# Interface Edits in a Minibinder Against a Rikenellaceae Lipoprotein

## The starting design and how it sits

The target is a lipoprotein from Rikenellaceae, annotated as part of an rSAM/lipoprotein system. Its first twenty or so residues resemble a signal peptide, a segment normally removed from the mature protein.

Target sequence: MKTRLLSGLLSLLGFSGIAASCNNEEYQSAGEYGTPYARFTFKGTVTDAEAHSPQEGIRVISRSAEAPELTDTVYTDRAGAYLMEFEHIFPNVEKVELRADAQERENGILFEEARHTIIITEEDYTGRGEGSSWNHGTVTKSVDFALERKK

The binder is a 74-residue, four-helix minibinder.

Starting binder sequence: SEEERLDRLLVKVLYRLADRMEGEDRRQLRYFTREYVKSDDEGESALMVRNIAAVLKRQGVTAETILREIAKLQ

Folding the sequences together gives this model.
Amino acid sequence: MKTRLLSGLLSLLGFSGIAASCNNEEYQSAGEYGTPYARFTFKGTVTDAEAHSPQEGIRVISRSAEAPELTDTVYTDRAGAYLMEFEHIFPNVEKVELRADAQERENGILFEEARHTIIITEEDYTGRGEGSSWNHGTVTKSVDFALERKK
Amino acid sequence: SEEERLDRLLVKVLYRLADRMEGEDRRQLRYFTREYVKSDDEGESALMVRNIAAVLKRQGVTAETILREIAKLQ
Repeated sequence: MKTRLLSGLLSLLGFSGIAASCNNEEYQSAGEYGTPYARFTFKGTVTDAEAHSPQEGIRVISRSAEAPELTDTVYTDRAGAYLMEFEHIFPNVEKVELRADAQERENGILFEEARHTIIITEEDYTGRGEGSSWNHGTVTKSVDFALERKK
Repeated sequence: SEEERLDRLLVKVLYRLADRMEGEDRRQLRYFTREYVKSDDEGESALMVRNIAAVLKRQGVTAETILREIAKLQ
């Protein structure tokens, strides 16, 4: 049965001035200093769509209008792999855009920019509550980019 | 039920109050209210109510303010 919002709030607000004793406040302070948080991992590979070869040094950028702290820039490694990890992110995020930048390679190949919008739902979170009641869980998304050549 | 109706009005009040807040308190109040609305579990919903109350206390929102705001929406 769901706790009633109004009656619960009125009860708690009615106790506001006296409820915190030294012992209770110290105990409650330890439990109430957290902020809801989640972890996010975005990873994958970047390849040349034509040659199917991994592309090293491609800039991959994340952005979210809802959570500016999910902004990062990383570069793909020798295997064409990238990894972005975010800790302590407030779990009110529904969309993250990933972008692999348009870049010119030393051999003259110029790639088109590629974009992917990650949609995050409650089902994407794992490990909710582990280690802390503030832990909303972890979202892991794998996104691969096959870059198209300009021309 | 009347209790359910009042709880729905109160959810609207909480979002309106959050819109007048800034920073972490705004973010937390919106989050805990959303989690309360989504929950069908007694323990989860009670925890969310407690967390909502903590934000309201930090902002100086009293039971009287809550009741006044509900009355404005009726």

Nothing described here has been made or tested in a laboratory; structures and binding effects alike are computed predictions.

In the starting model, the binder cradles the target's N-terminal helix. Leu6, Leu10 and Leu14 on binder helix 1, Val49, Ile52 and Leu56 on helix 3, and Leu67 and Ile70 on helix 4 meet a greasy target surface made largely of Leu5, Leu6, Leu9, Leu10 and Leu13. Charged and polar contacts frame this core. Binder Asp7 forms a salt bridge with target Arg4, Lys38 forms one with Glu122, and Ser45 hydrogen-bonds to Thr3. On helix 2, binder Tyr31 rests against the target's Pro36, Phe90, Pro91 and His136.

Each round below applies its edits to the template, meaning the best design so far. Edits are carried forward only when the result is predicted to be better.

## Round 1: glutamate 3 to valine, leucine 10 to tyrosine

If the binder undergoes glutamate 3 to valine and leucine 10 to tyrosine, its complex with the target is predicted to form less readily. The template is unchanged. In it, Glu3 lies against target Arg4, and Leu10 sits among target Leu5, Leu6 and Leu9. The edited model gives no reliable placement, so there are no new contacts to read. Tyrosine's extra bulk and polar hydroxyl may suit the leucine cluster poorly, but valine also removes a charge opposite Arg4, and the round cannot separate the two.

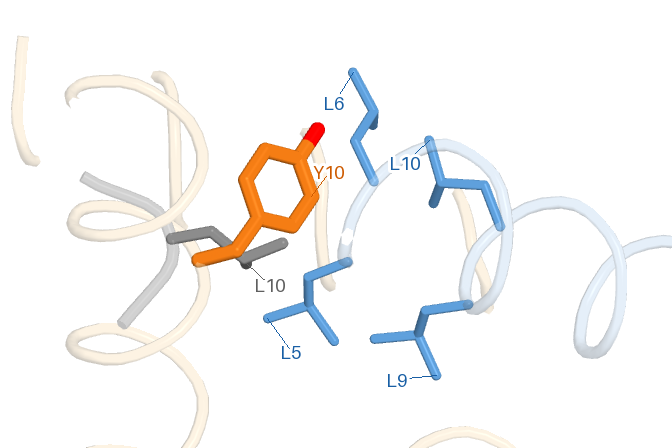
Leucine 10 to tyrosine, with the old side chain in gray, the new one in orange and target residues Leu5, Leu6, Leu9 and Leu10 in blue. These views use one predicted model apiece and draw its polar contacts as dashes; the text follows the consensus of the predictions, so the two can differ.

## Round 2: leucine 10 to alanine, tyrosine 36 to tryptophan

It would seem that leucine 10 to alanine with tyrosine 36 to tryptophan leaves predicted affinity for the target higher, and both edits enter the template. Ala10 still touches target Leu5 and Leu6 but gives up Leu9. Trp36 keeps its backbone hydrogen bond to Lys2, its contact with Lys2 and Leu5, and its side-chain hydrogen bond to the backbone of Thr3; the one to the backbone of Leu5 goes. Binder Ala63 now reaches target Leu10. Tryptophan's larger aromatic surface may help beside Leu5, though the contacts do not show which edit matters more.

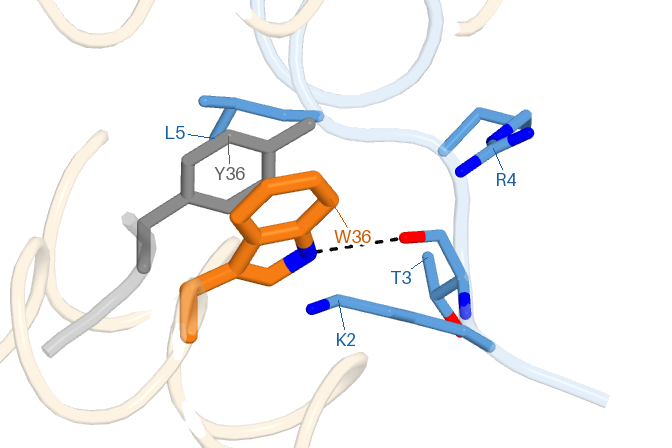
Tyrosine 36 to tryptophan, with target residues Lys2, Thr3, Arg4 and Leu5.

## Round 3: valine 37 to aspartate, alanine 46 to leucine, isoleucine 52 to leucine

The mutant with valine 37 to aspartate, alanine 46 to leucine and isoleucine 52 to leucine should, by prediction, bind the target about as the template does, so the template stands. Position 37 meets target Lys2 through a backbone hydrogen bond, which aspartate preserves. Leu46 keeps alanine's contact with Thr3 and adds a backbone hydrogen bond to it. Leu52 only grazes target Leu5 and Leu9, where Ile52 sits firmly against Leu9. Binder Phe32 also gains Trp134. These small gains and losses may simply offset one another.

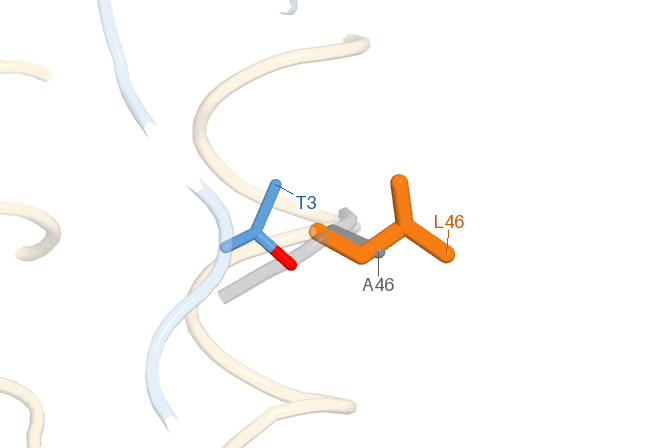
Alanine 46 to leucine, with target residue Thr3.

## Round 4: arginine 27 to threonine, alanine 46 to histidine

Against the target, the form with arginine 27 to threonine and alanine 46 to histidine is predicted to perform about on a par with the template, which is kept. Arg27 holds a salt bridge with target Glu69, a backbone hydrogen bond to Asn92 and a contact with Phe90; Thr27 retains only Phe90. His46 stays on Thr3 and adds a backbone hydrogen bond to it. Nearby, binder Ser45 gains Lys2 while Lys57 loses Ser16. The salt bridge to Glu69 may therefore be worth little, unless the change at 46 conceals its cost.

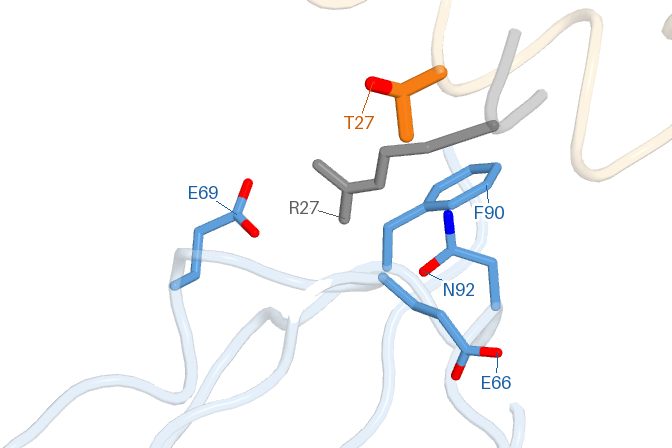
Arginine 27 to threonine, with target residues Glu66, Glu69, Phe90 and Asn92.

## Round 5: aspartate 7 to serine, glutamate 42 to tyrosine, lysine 57 to phenylalanine

Probably, aspartate 7 to serine, glutamate 42 to tyrosine and lysine 57 to phenylalanine together leave the binder binding the target far less tightly, as modelled. The template stays. There, Asp7 pairs with target Arg4 and hydrogen-bonds to the backbone of Leu5 and Leu6; Glu42 engages Met1 and Thr3; Lys57 lies against Ser16 and Tyr27. No dependable pose emerges for the edited binder. Serine cannot supply the charge that faces Arg4, which may contribute, but the three edits arrive together and none can be singled out.

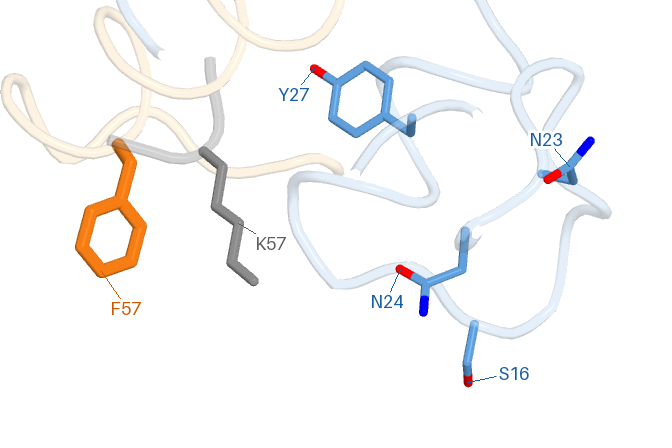
Lysine 57 to phenylalanine, with target residues Ser16, Asn23, Asn24 and Tyr27.

## Round 6: leucine 47 to lysine, alanine 63 to glutamate

If leucine 47 to lysine and alanine 63 to glutamate were made, predicted binding of this binder to the target would probably be compromised. Neither is carried forward. Leu47 rests on target Trp134, whereas Lys47 merely skims Ser133. Ala63 touches Leu10 and Leu13; Glu63 keeps only Leu10. Elsewhere the model gains contacts, including a salt bridge between binder Glu44 and target Arg128, yet these do not rescue the prediction. Both edits put charge where the template has a nonpolar side chain against a nonpolar or aromatic neighbor, a plausible reason for the loss.

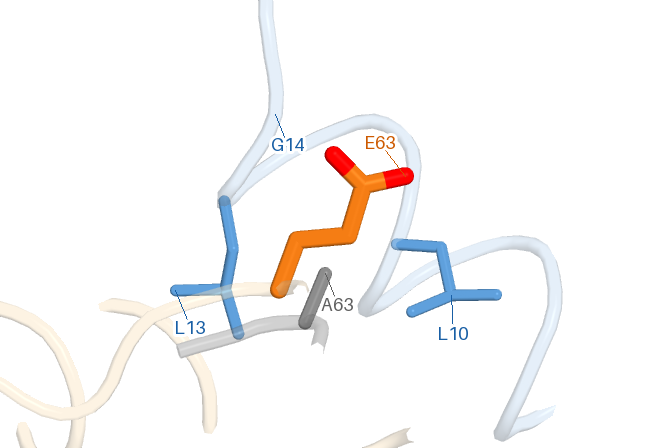
Alanine 63 to glutamate, with target residues Leu10, Leu13 and Gly14.

## Round 7: tyrosine 31 to leucine, glutamate 42 to glycine

If the binder undergoes tyrosine 31 to leucine and glutamate 42 to glycine, its complex with the target is predicted to form about as readily, and the template is retained. Tyr31 contacts Pro36, Phe90, Pro91 and His136, with a hydrogen bond to the last; Leu31 has no lasting target contact. Gly42 keeps the backbone hydrogen bond to Thr3 but loses its contacts with Met1. The whole pose shifts, costing the salt bridge between binder Glu35 and target Arg128. The contacts alone do not explain why so much loss leaves the ranking level.

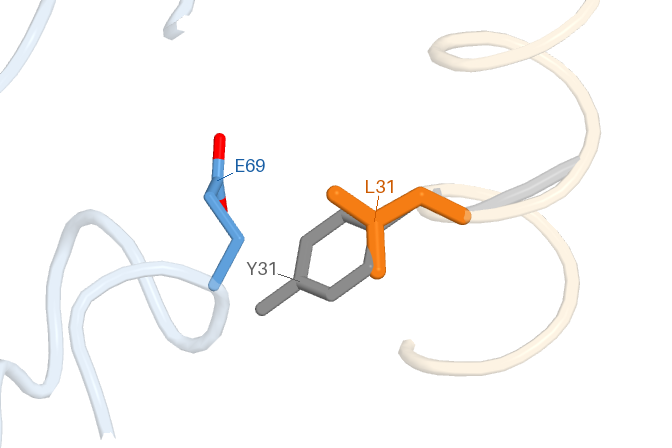
Tyrosine 31 to leucine, with the old binder laid onto the new pose and target residue Glu69 drawn.

## Round 8: arginine 50 to tyrosine, alanine 63 to tyrosine

It would seem that arginine 50 to tyrosine with alanine 63 to tyrosine leaves predicted affinity for the target roughly where it was. The template does not change. Arg50 lies against target Leu12, while Tyr50 makes only faint contact with Leu12 and Gly31. Tyr63 keeps Leu10 and Leu13 and adds Gly14. Binder Lys57 loses Ser16. An uncharged aromatic ring appears tolerable beside the leucines at position 63, perhaps balancing the weaker contact at 50.

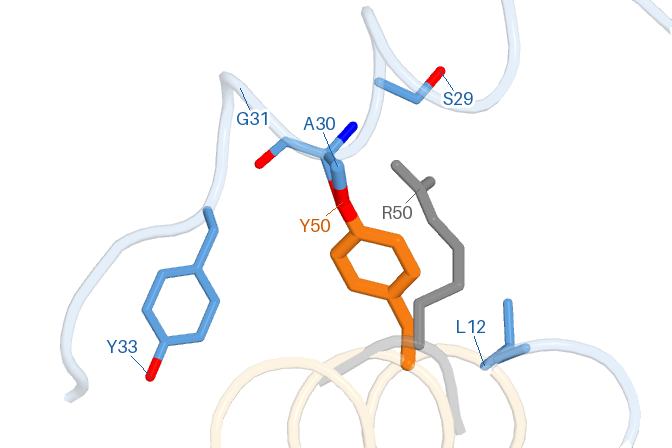
Arginine 50 to tyrosine, with target residues Leu12, Ser29, Ala30, Gly31 and Tyr33.

## Round 9: glutamine 28 to methionine, lysine 38 to arginine, alanine 54 to serine

The mutant with glutamine 28 to methionine, lysine 38 to arginine and alanine 54 to serine should, by prediction, bind the target more avidly than the template, and it becomes the new one. Gln28 touches only Phe90; Met28 reaches Tyr33 and Pro36 as well. Arg38 preserves the salt bridge with Glu122, despite the like charge of nearby Arg128. Ser54 gains Ala30 and Tyr33, which Ala54 does not reach. Binder Phe32 and Val55 also meet Tyr33, while Arg27 gives up Glu69. The added contact around Tyr33 is a likely contributor, shared among several residues.

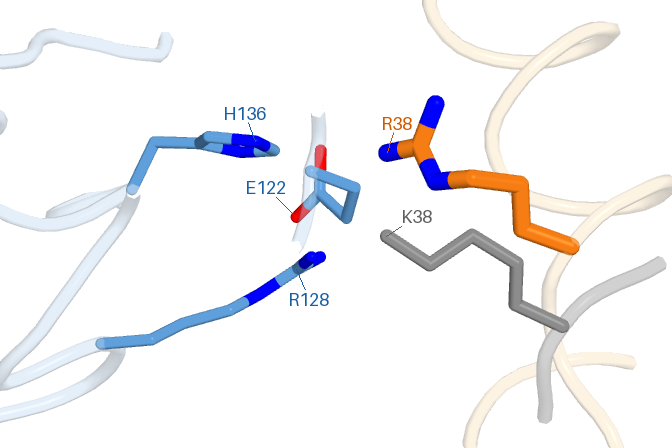
Lysine 38 to arginine, with target residues Glu122, Arg128 and His136.

## Round 10: methionine 28 to arginine, alanine 63 to lysine

Against the target, the form with methionine 28 to arginine and alanine 63 to lysine is predicted to perform far worse than the template, which remains in place. Arg28 gains side-chain hydrogen bonds to Thr35 and to the backbone of Gly34, but keeps only Phe90 of Met28's three packing partners. Binder Phe32 and Val55 also lose Tyr33. Lys63 touches Leu13 and Gly14, no longer Leu10. New polar bonds seem not to repay the lost nonpolar contact, though the charge added at 63 may share the blame.

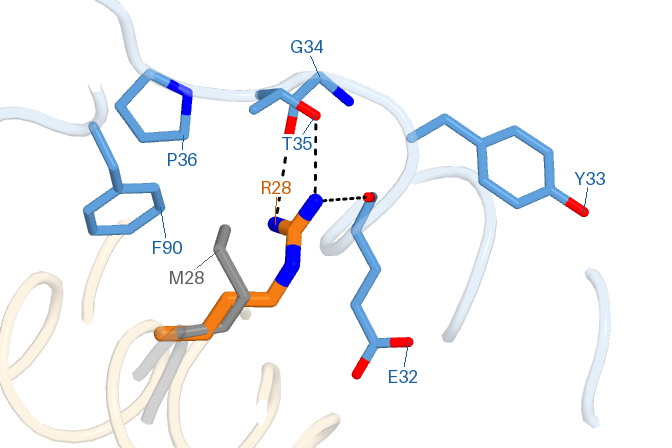
Methionine 28 to arginine, with target residues Glu32, Tyr33, Gly34, Thr35, Pro36 and Phe90.

## Round 11: phenylalanine 32 to methionine, serine 54 to asparagine

Probably, phenylalanine 32 to methionine and serine 54 to asparagine leave the binder binding the target less tightly, according to the model. Both are dropped. Phe32 contacts Tyr33 and Trp134; Met32 keeps Trp134 and picks up Pro36 but misses Tyr33. Asn54 leaves Ala30 and Tyr33 for the target's Gln28. Binder Met28 and Val55 let go of Tyr33 too. Four binder residues thus lose the same tyrosine, a reasonable explanation that does not say which edit starts it.

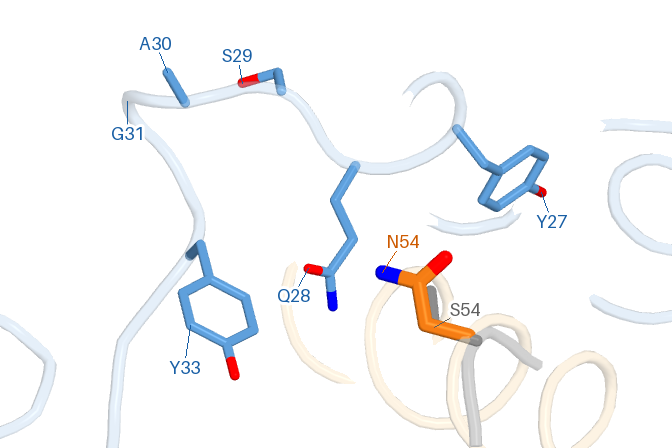
Serine 54 to asparagine, with target residues Tyr27, Gln28, Ser29, Ala30, Gly31 and Tyr33.

## Round 12: isoleucine 52 to arginine, serine 54 to tryptophan

If isoleucine 52 to arginine and serine 54 to tryptophan were made, predicted binding of this binder to the target would probably be severely compromised. The template holds. In it, Ile52 sits on target Leu9, and Ser54 on Ala30 and Tyr33. The edited complex has no trustworthy pose, so its contacts cannot be compared. A charged arginine facing a leucine is one likely problem and a bulky tryptophan in serine's place another; the round does not divide them.

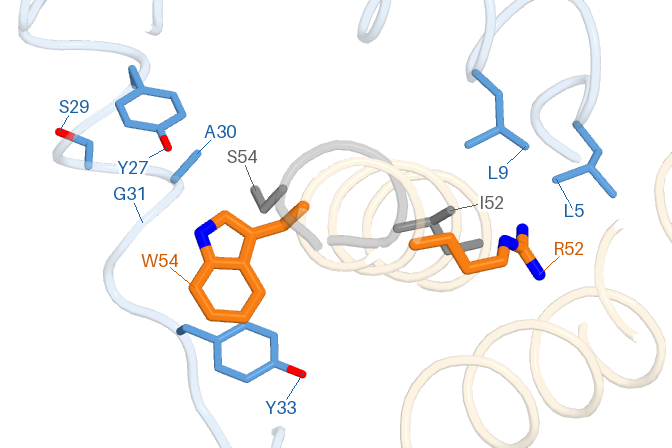
Isoleucine 52 to arginine and serine 54 to tryptophan, with target residues Leu5, Leu9, Tyr27, Ser29, Ala30, Gly31 and Tyr33.

## Round 13: serine 39 to isoleucine, lysine 57 to isoleucine

If the binder undergoes serine 39 to isoleucine and lysine 57 to isoleucine, its complex with the target is predicted to form more readily. Both edits join the template. Ile39 keeps the backbone hydrogen bond to Lys2. Ile57 stays on Leu13 but loses Ser16, including a hydrogen bond. Binder Glu42, Ser45 and Ala63 each shed a contact as well. The contact list therefore shrinks while the prediction improves; a nonpolar side chain beside Leu13 may help, but the contacts do not fully account for the gain.

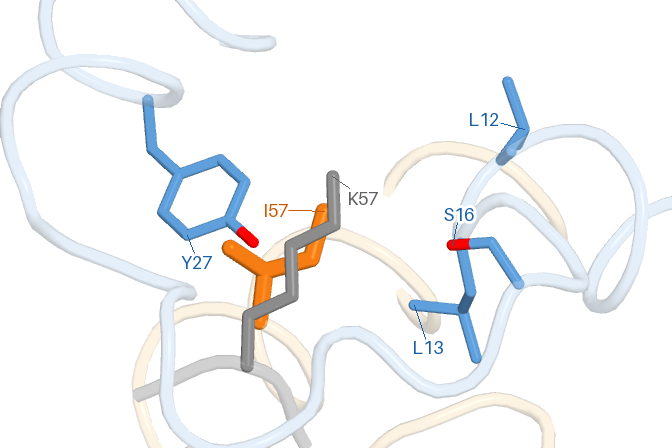
Lysine 57 to isoleucine, with target residues Leu12, Leu13, Ser16 and Tyr27.

## Round 14: glutamate 4 to glutamine, tyrosine 31 to leucine, arginine 38 to tyrosine

It would seem that glutamate 4 to glutamine, tyrosine 31 to leucine and arginine 38 to tyrosine together leave predicted affinity for the target far lower. The template stands. Position 4 touches Arg4 only lightly before and after. Leu31 again finds no lasting contact, and binder Arg27 and Met28 lose Phe90. Tyr38 trades the salt bridge with Glu122 for a light touch on Lys2. Losing that charge pairing is a plausible cause, since leucine at 31 also appears in round 7, where the ranking holds level.

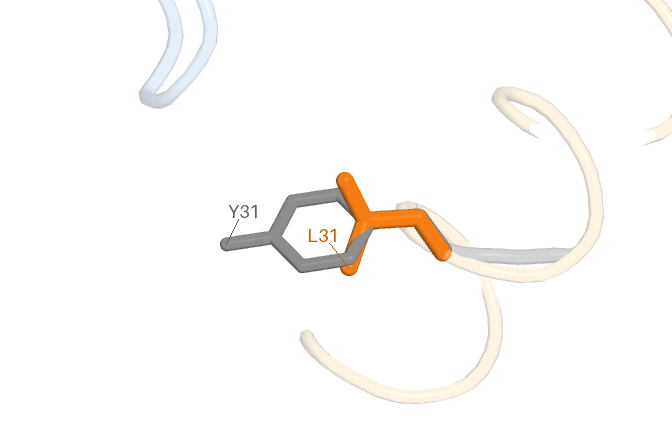
Tyrosine 31 to leucine, with the old binder laid onto the new pose and no target residue close enough to be drawn.

## Round 15: arginine 38 to histidine, glutamate 42 to aspartate

The mutant with arginine 38 to histidine and glutamate 42 to aspartate should, by prediction, bind the target far less avidly than the template, which is kept. His38 loses Glu122 entirely and just brushes Lys2. Asp42 preserves the contact with Met1 and the backbone hydrogen bond to Thr3, and adds a side-chain hydrogen bond to Thr3. With position 42 apparently intact, suspicion falls on the missing salt bridge at 38, although the edits are not tested apart.

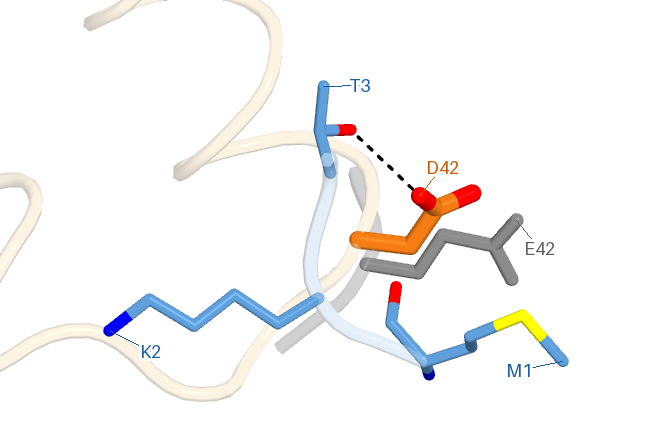
Glutamate 42 to aspartate, with target residues Met1, Lys2 and Thr3.

## Round 16: alanine 10 to lysine, leucine 67 to isoleucine

Against the target, the form with alanine 10 to lysine and leucine 67 to isoleucine is predicted to perform far worse than the template, so neither edit is kept. Ala10 touches Leu5 and Leu6; Lys10 moves to Leu13, Gly14 and Phe15, with a side-chain hydrogen bond to the backbone of Gly14. Ile67 swaps Leu10 and Phe15 for Leu12. The pose shifts, and binder Asp7 loses its salt bridge with Arg4 and its contact with Leu5. A charged lysine probably fits poorly beside Leu5 and Leu6, though the change at 67 may add to the damage.

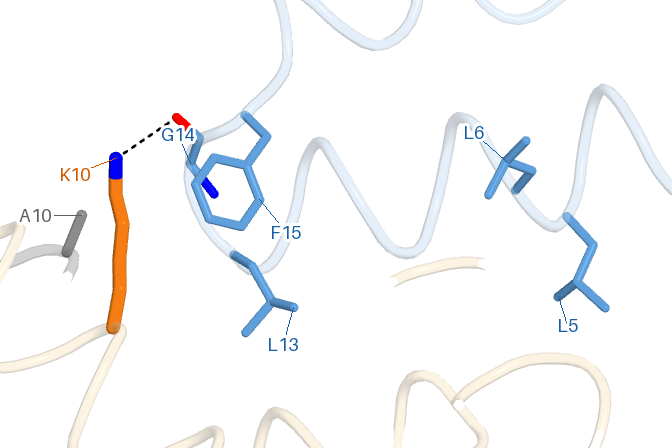
Alanine 10 to lysine, with target residues Leu5, Leu6, Leu13, Gly14 and Phe15.

## The best design

The best design is the template left by round 13. It differs from the start by leucine 10 to alanine, glutamine 28 to methionine, tyrosine 36 to tryptophan, lysine 38 to arginine, serine 39 to isoleucine, alanine 54 to serine and lysine 57 to isoleucine. It is predicted to bind far better than the starting design, with a confidently modelled interface.

Final binder sequence: SEEERLDRLAVKVLYRLADRMEGEDRRMLRYFTREWVRIDDEGESALMVRNIASVLIRQGVTAETILREIAKLQ

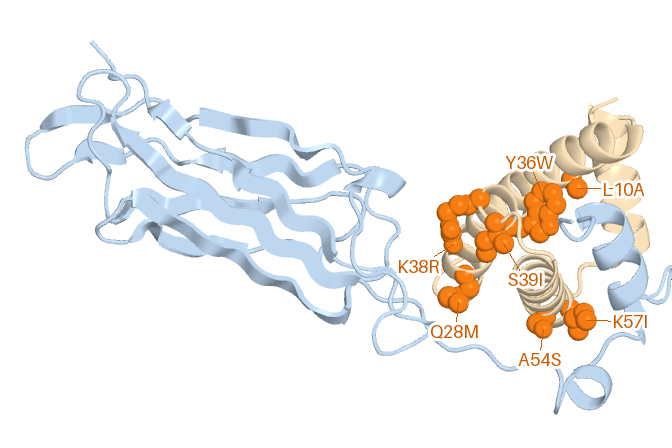
The whole final complex, with the target in pale blue, the binder in pale orange and the side chains that differ from the start as orange spheres.

## What this target wants from a binder

The predictions favor a nonpolar groove around the target's N-terminal helix. Binder Leu6, Leu14, Val49, Ile52, Leu56, Leu67 and Ile70 line it. Leucine at 52 is tolerated in company, whereas arginine there belongs to a failed pair. Position 10 favors small alanine; tyrosine and lysine both appear in losing combinations. Position 57 accepts isoleucine, while phenylalanine is tried only within a failed triple. At 63, alanine or tyrosine looks acceptable, and glutamate and lysine are best avoided.

Around target Tyr33, Pro36 and Phe90, the predictions favor methionine at 28 and phenylalanine at 32, with serine at 54 rather than asparagine or tryptophan. Tyr31 makes many contacts, yet its replacement by leucine gives one level result and one poor one, so its value remains unsettled.

Charge matters at the edges. Position 38 favors a basic side chain that pairs with Glu122: both rounds that remove it end far worse, though never as single edits. Asp7 facing Arg4 deserves keeping for similar reasons, with similar doubt. Trp36 suits the surface near Lys2 and Leu5. By contrast, positions 27, 46 and 50 appear forgiving in the combinations tried. The broad advice is to keep the groove nonpolar, avoid placing charge against its leucines, and reserve charged side chains for target residues of opposite charge.